# Reading a nanobody interface on CheW

The target is CheW from a Polyangiaceae bacterium, an adaptor protein in bacterial chemotaxis.

Target sequence: MTRAIGTPKRRSRLRHDPDRSLVGFIVADVHYAVRIETVREIIVPVPLAQLPHLPAAVAGVADHRGDVIPVIDLRKRFGAPEGEPSSRTKWILIRTPGGDLGLAVDSITDVFGTAGQPIRSAPNVDGAMEGVVLGVTSYEDSMVFVLDTSAFDGVVSAVDGGQKPNWKGEY

The binder is a 113-residue nanobody, numbered sequentially along its chain rather than by an antibody scheme.

Starting design: DVQLQASGGGSVQAGGSLRLSCVASQNDFDARAVGWYRQVPGSQRERVALIILKYTQYAGSVEGRFTISRDNAKNSIYLQMNNLKPEDSAVYYCRALETSGYWGQGTQVTVSS

Here is the predicted structure of the unmutated complex.
Amino acid sequence: MTRAIGTPKRRSRLRHDPDRSLVGFIVADVHYAVRIETVREIIVPVPLAQLPHLPAAVAGVADHRGDVIPVIDLRKRFGAPEGEPSSRTKWILIRTPGGDLGLAVDSITDVFGTAGQPIRSAPNVDGAMEGVVLGVTSYEDSMVFVLDTSAFDGVVSAVDGGQKPNWKGEY
Amino acid sequence: DVQLQASGGGSVQAGGSLRLSCVASQNDFDARAVGWYRQVPGSQRERVALIILKYTQYAGSVEGRFTISRDNAKNSIYLQMNNLKPEDSAVYYCRALETSGYWGQGTQVTVSS
């Protein structure tokens, strides 16, 4: 649930690039974010094709402008309760070192900077999120898990097994 | 820090239209995310529209009536408001979401029944 936007805290000495902005989103009532410079596009879901032997958290693959991209169901990736897609469901298309992929999220919340609330280490992250969380920050009194998008690099490699599905993007 | 200035407010009868403009004070406007907000006295600010790159998102109360758009050649963001209702009366603000929280000046919209 996104709270109303208030005045951001005043700038202080920051641990990382102080003007980097985050795109916030919800998965299973938990707040997450990715760095905006990794975001290629935000789209409404389109039909997915299934391929054999995709990683369990991959909902399928999609044709996006002629490229095959895998789409990760973040509820499954994080071991969260199952949920139904809604009109708020979006895919955040991100770039990783291994290629582009989509993150299926329950809703987009906001874009915000880390000035005054730098990203902090999250040393006690549980197994489902281990290695995926870059750190934590706060936004409007909510804790926000900032994801390390490079952690999804292996998903791109699994799909890039040299195959393009036969689809029309209208499944 | 980029200062955005909202303008184009005014008075209009219900059912009318207004187009708000949000213009950067500097020629280096390159905000990837911009929001339009409104505030009625005694209430918190409400985001009515958001644009991230080409992606747009609206509050339910204005969806289908308001359209946010970007014109990079003019360093401007617009909010086209159609079929205005008295409850749309508020001070409207635009904000580059990548900056450190400066709200800029607002523009008053008043819709009379």

The site centres on the target's strand from I108 to G113. Nearby lie strand residues S21, V23 and I42, a short helix carrying I36, and a loop around D19. Every structure and binding outcome here is computed, and none is measured. Each variant is compared with the reference, the best design so far.

## CDR2 and CDR1 around the central strand

The first variant combines I52Y and S100T, and its predicted interaction with the target suffers badly. Binder I52 sits against target I42 and V111, while binder S100 only grazes the target. The variant cannot be placed reliably. Tyrosine may be too bulky at 52, though the edits are not tested apart.

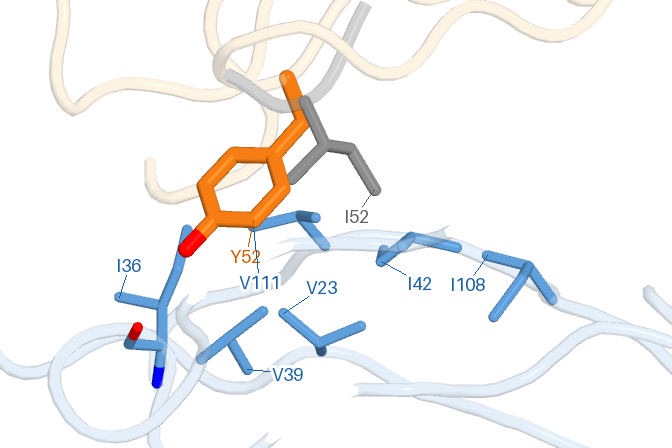
I52Y on the reference pose near target I42 and V111, with the old side chain gray, the new one orange and target residues blue. These views use one predicted model apiece and draw its polar contacts as dashes; the text follows the consensus of the predictions, so the two can differ.

With R32Y and G101L, predicted binding trails the reference by far. Binder R32 lies against target I36, and binder G101 has no lasting contact. No dependable pose emerges to show whether the lost charge or the added bulk matters.

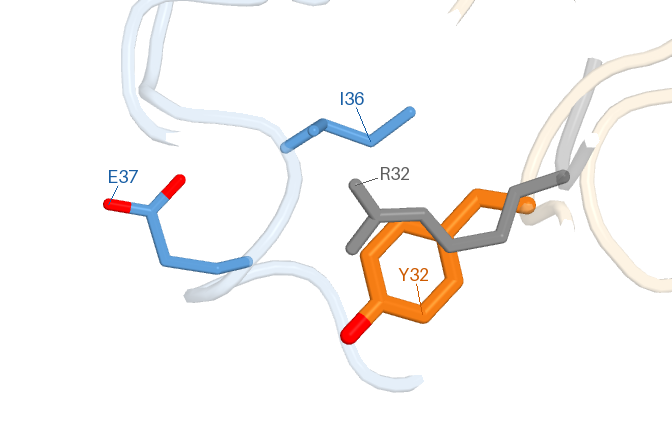
R32Y beside target I36 and E37.

Next come R32K and S100Y, and the computed outcome is an improvement. The pose shifts, and binder K32 keeps the contact with target I36 while adding a salt bridge to D19. Binder Y100 reaches target H16 and A115, covering surface that serine could hardly touch. Binder Y37 also gains a hydrogen bond to target D110. Either edit could be responsible, and both are carried forward.

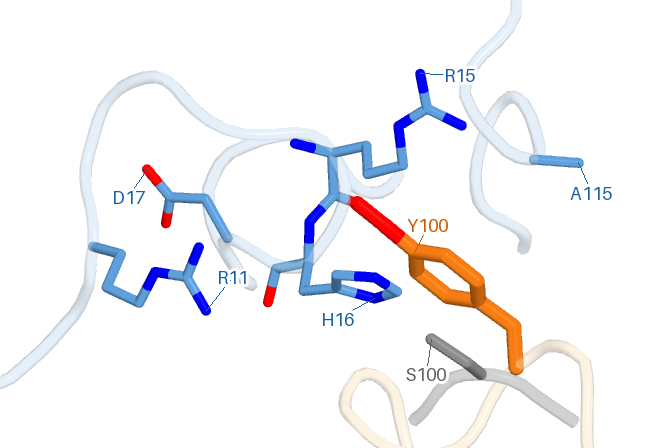
S100Y among target R15, H16, D17 and A115.

## The aromatic and aliphatic contacts at 55 and 97

With Y55R and L97I, the modelled interaction suffers heavily. Binder Y55 rests on target I42, K90 and I108, and binder L97 on target S21 and V111. The variant has no reliable pose. Arginine would bring positive charge near the target's lysine, while isoleucine branches closer to the backbone than leucine, so either could disturb the fit.

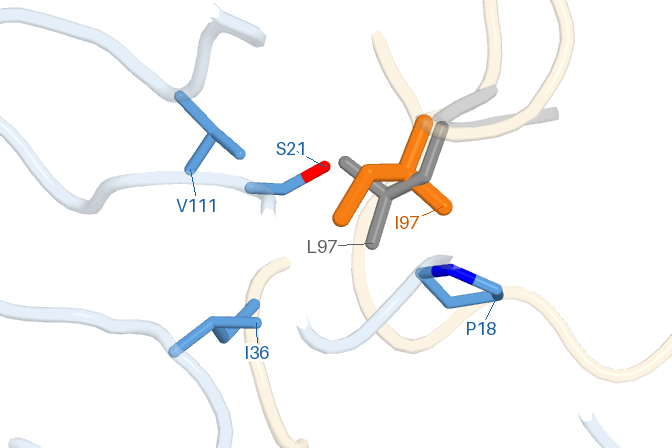
L97I on the reference pose near target S21 and V111.

Predicted binding by the K54S and L97F variant surpasses the reference. In a shifted pose, binder F97 retains target S21 and V111 and also reaches F112, plausibly because a flat ring covers more of the strand. Binder S54 brushes target E41, where the lysine had no stable contact. This pair joins the reference.

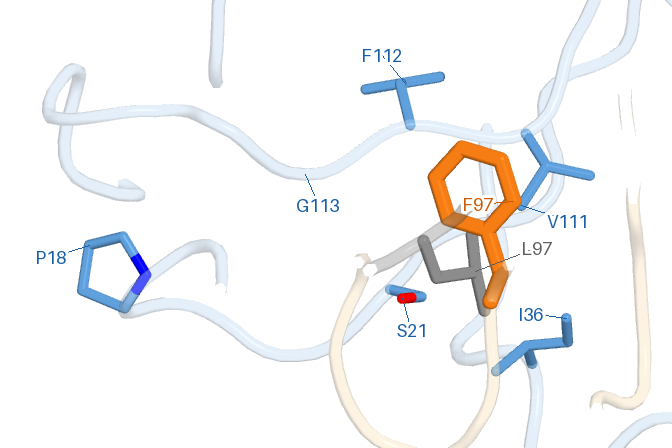
L97F with target S21, V111 and F112.

## CDR1 at the helix, and its partners

K32V arrives with Y102T, and the predicted result is a steep decline. In the current reference, binder K32 hydrogen-bonds to the backbone of target I36, E37 and V39. Valine still touches I36, but its side chain cannot donate those bonds. Binder position 102 also loses target H16, and the pose moves.

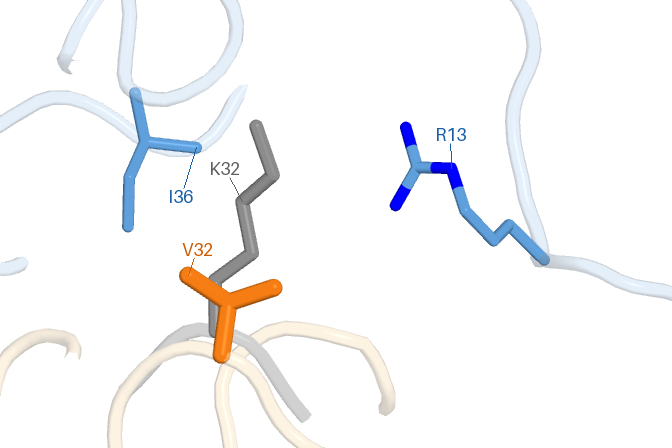
K32V near target R13 and I36, with the old binder laid onto the new pose.

The computed interaction suffers greatly with A33L and Y102Q. Binder L33 adds target I36 to alanine's contact with V111, but binder K32 loses I36 as the pose shifts. Leucine may be taking its neighbour's space. Binder Q102 also lets go of target H16.

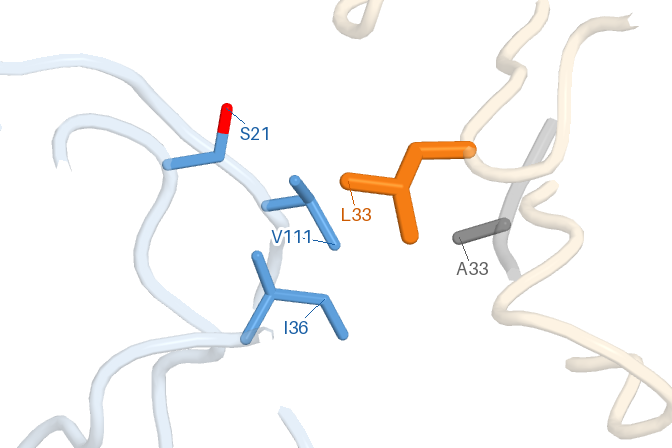
A33L beside target I36 and V111.

For K32D with I52Y, expected binding falls far behind the reference. There is no trustworthy pose to inspect. Aspartate cannot donate lysine's hydrogen bonds to the target backbone, and tyrosine again puts a large ring where binder I52 meets target I42 and V111.

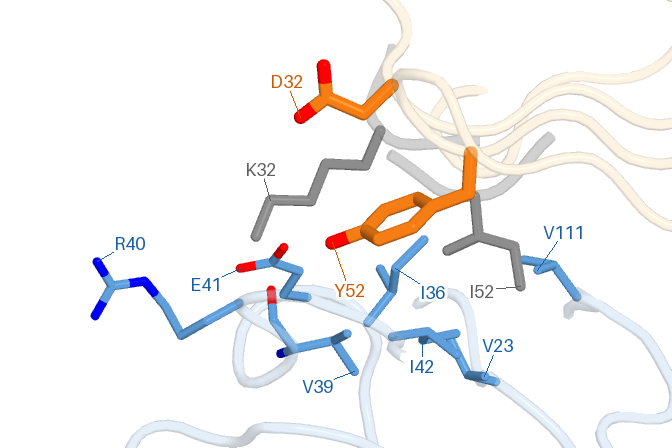
I52Y and K32D on the reference pose, with target I36, V39, I42 and V111.

## CDR2 and the flanks of the site

Pairing Y55R with Y100L brings a large predicted decline. Binder Y100 now lies along target H16, P18, D19 and R20, so this variant removes well-used rings from both sides of the interface. As with the earlier Y55R variant, no convincing pose is found.

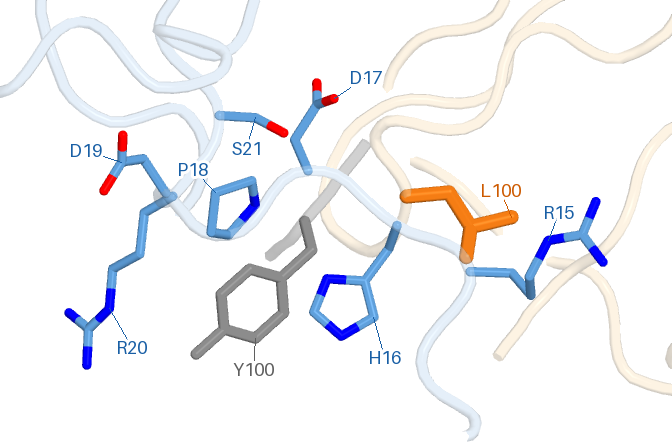
Y100L on the reference pose beside target H16, P18, D19 and R20.

With L50F and I52M, the modelled interaction suffers severely. Binder L50 touches target D110 and V111, right beside binder I52. A ring and a longer chain may together crowd this spot, but without a reliable pose that remains a guess.

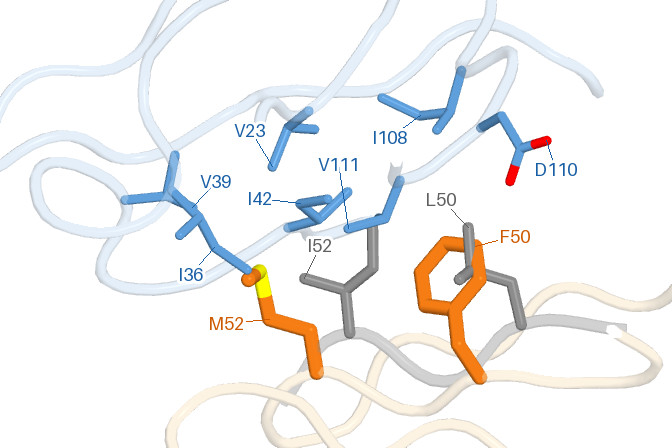
L50F and I52M near target I42, D110 and V111.

Predicted binding by the L50Y and Y102H variant lags far behind the reference. Binder Y50 gains a hydrogen bond to the backbone of target T109 but gives up V111. Binder positions 100 and 102 both lose target H16, and binder Q57 no longer packs against target I108. The new bond apparently does not cover these losses.

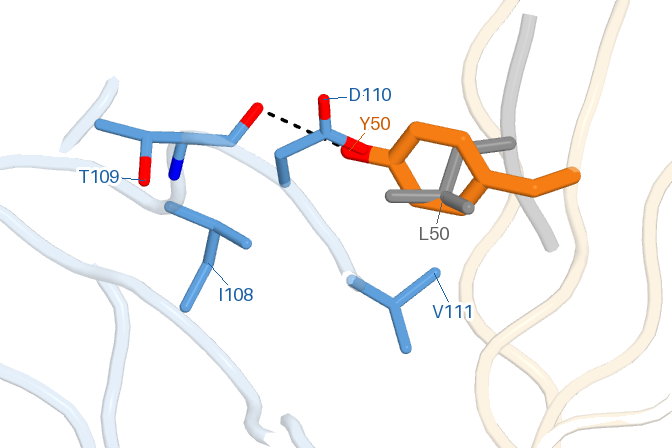
L50Y along target I108 to V111.

The next edits are A33F and G101E, and the computed outcome is a decline. Binder F33 still touches target V111, but the pose shifts and binder L50 leaves the strand. Binder G101 made backbone hydrogen bonds with target D17 and S21, whereas E101 merely skims target P8. Binder R47 and R95 form new salt bridges, evidently not enough to compensate.

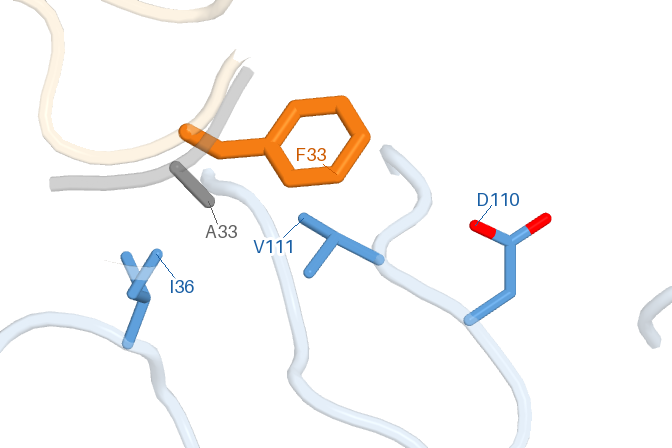
A33F with target I36, D110 and V111.

With K32D and Y55E, the predicted interaction suffers sharply. Binder D32 keeps target I36 but loses the backbone bonds. Binder E55 touches target I42 and K90, yet forms no salt bridge with that lysine and loses I108. In the shifted pose, binder Q57 also loses its bond to target I108. An opposite charge nearby does not guarantee an ion pair.

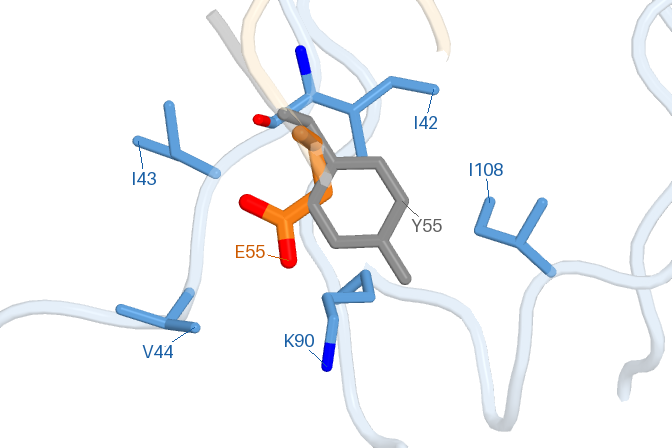
Y55E near target I42, K90 and I108.

## CDR3 and CDR2 across the target's strands

Modelled binding by the T99W and G101H variant resembles that of the reference, which stays in place. Binder position 99 loses target R20 and its backbone bonds to S21. Binder position 101 trades its hydrogen bonds for contact with target G113 as the pose shifts. The contacts do not explain why this costs so little.

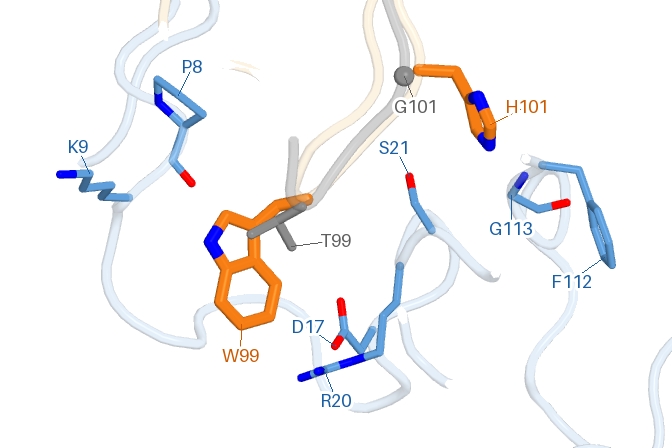
T99W and G101H near target R20, S21 and G113, with the old binder laid onto the new pose.

S54P and F97W together give a predicted decline. Binder P54 settles against target E41. Binder W97 keeps target V111 and reaches I36, but loses S21 and F112, while binder A33 loses target V111. The larger ring may not fit where phenylalanine does, though proline could also strain CDR2.

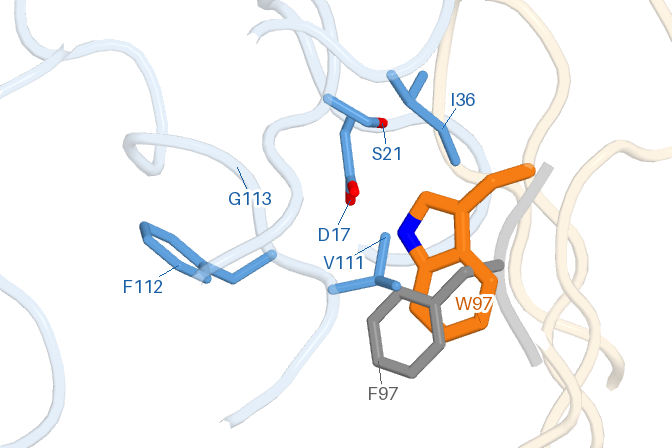
F97W among target S21, I36, V111 and F112.

With I52L and G101S, the computed interaction benefits. Binder L52 keeps target I42 and V111 and adds V23, suggesting that a different branch point fits better at the same size. Binder S101 hydrogen-bonds to target D19 through both backbone and side chain, and retains a backbone bond to S21. Binder Y37 and L50 lose target D110, apparently at tolerable cost. Both edits enter the reference.

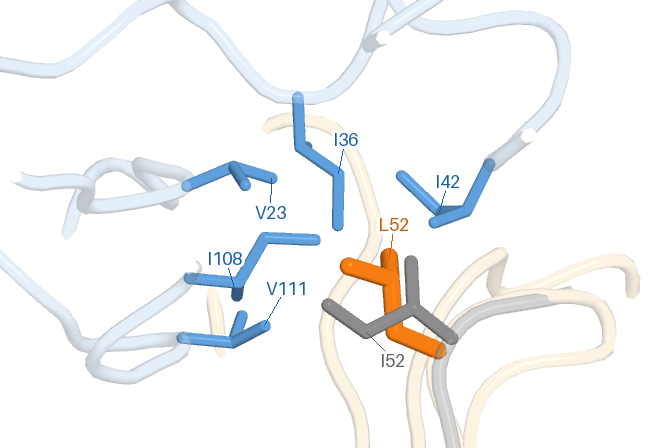
I52L with target V23, I42 and V111.

For F97Q with S101N, predicted binding falls well short of the reference. Binder Q97 bonds to the backbone of target V111 but loses S21 and F112. Binder N101 still bonds with target D19 and S21, while binder Y100 loses target D19 and R20. The polar contacts seem a poor exchange for aromatic packing.

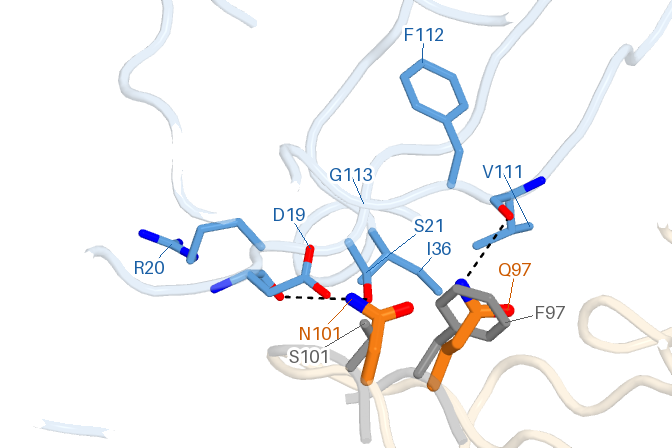
F97Q and S101N with target D19, S21, V111 and F112.

## What the CheW surface asks for

The best design carries R32K, I52L, K54S, L97F, S100Y and G101S. It is predicted to bind far better than the start, with a confidently modelled interface.

Final design: DVQLQASGGGSVQAGGSLRLSCVASQNDFDAKAVGWYRQVPGSQRERVALILLSYTQYAGSVEGRFTISRDNAKNSIYLQMNNLKPEDSAVYYCRAFETYSYWGQGTQVTVSS

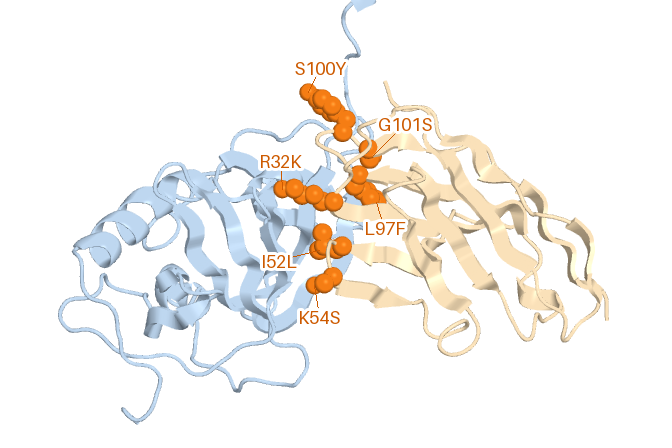
The final complex, with the target pale blue, the binder pale orange and the changed side chains as orange spheres.

Because edits come in pairs, the lessons for single positions are inferences. The predictions favor a closely fitted hydrophobic core around target V111: a small alanine at binder position 33, leucines at 50 and 52, and phenylalanine at 97. Binder Y55 extends that packing to target I42 and I108.

Around this core, the models favor lysine at binder position 32 for the backbone of target E37 and V39, despite the like charge of target R40 nearby. They favor tyrosine at binder 100 along target P18 to R20, and serine at binder 101 bonding to target D19. Binder R47 and R95 form salt bridges with target D110 and D19, respectively, and binder Q57 bonds to the backbone of target I108.

The predictions argue against extra bulk at binder 33, 50 and 52, charged replacements at 55, valine or aspartate at 32, and tryptophan or glutamine at 97. Every variant that replaces binder Y102 also fares worse. Above all, they discourage trading established packing for a new hydrogen bond or salt bridge.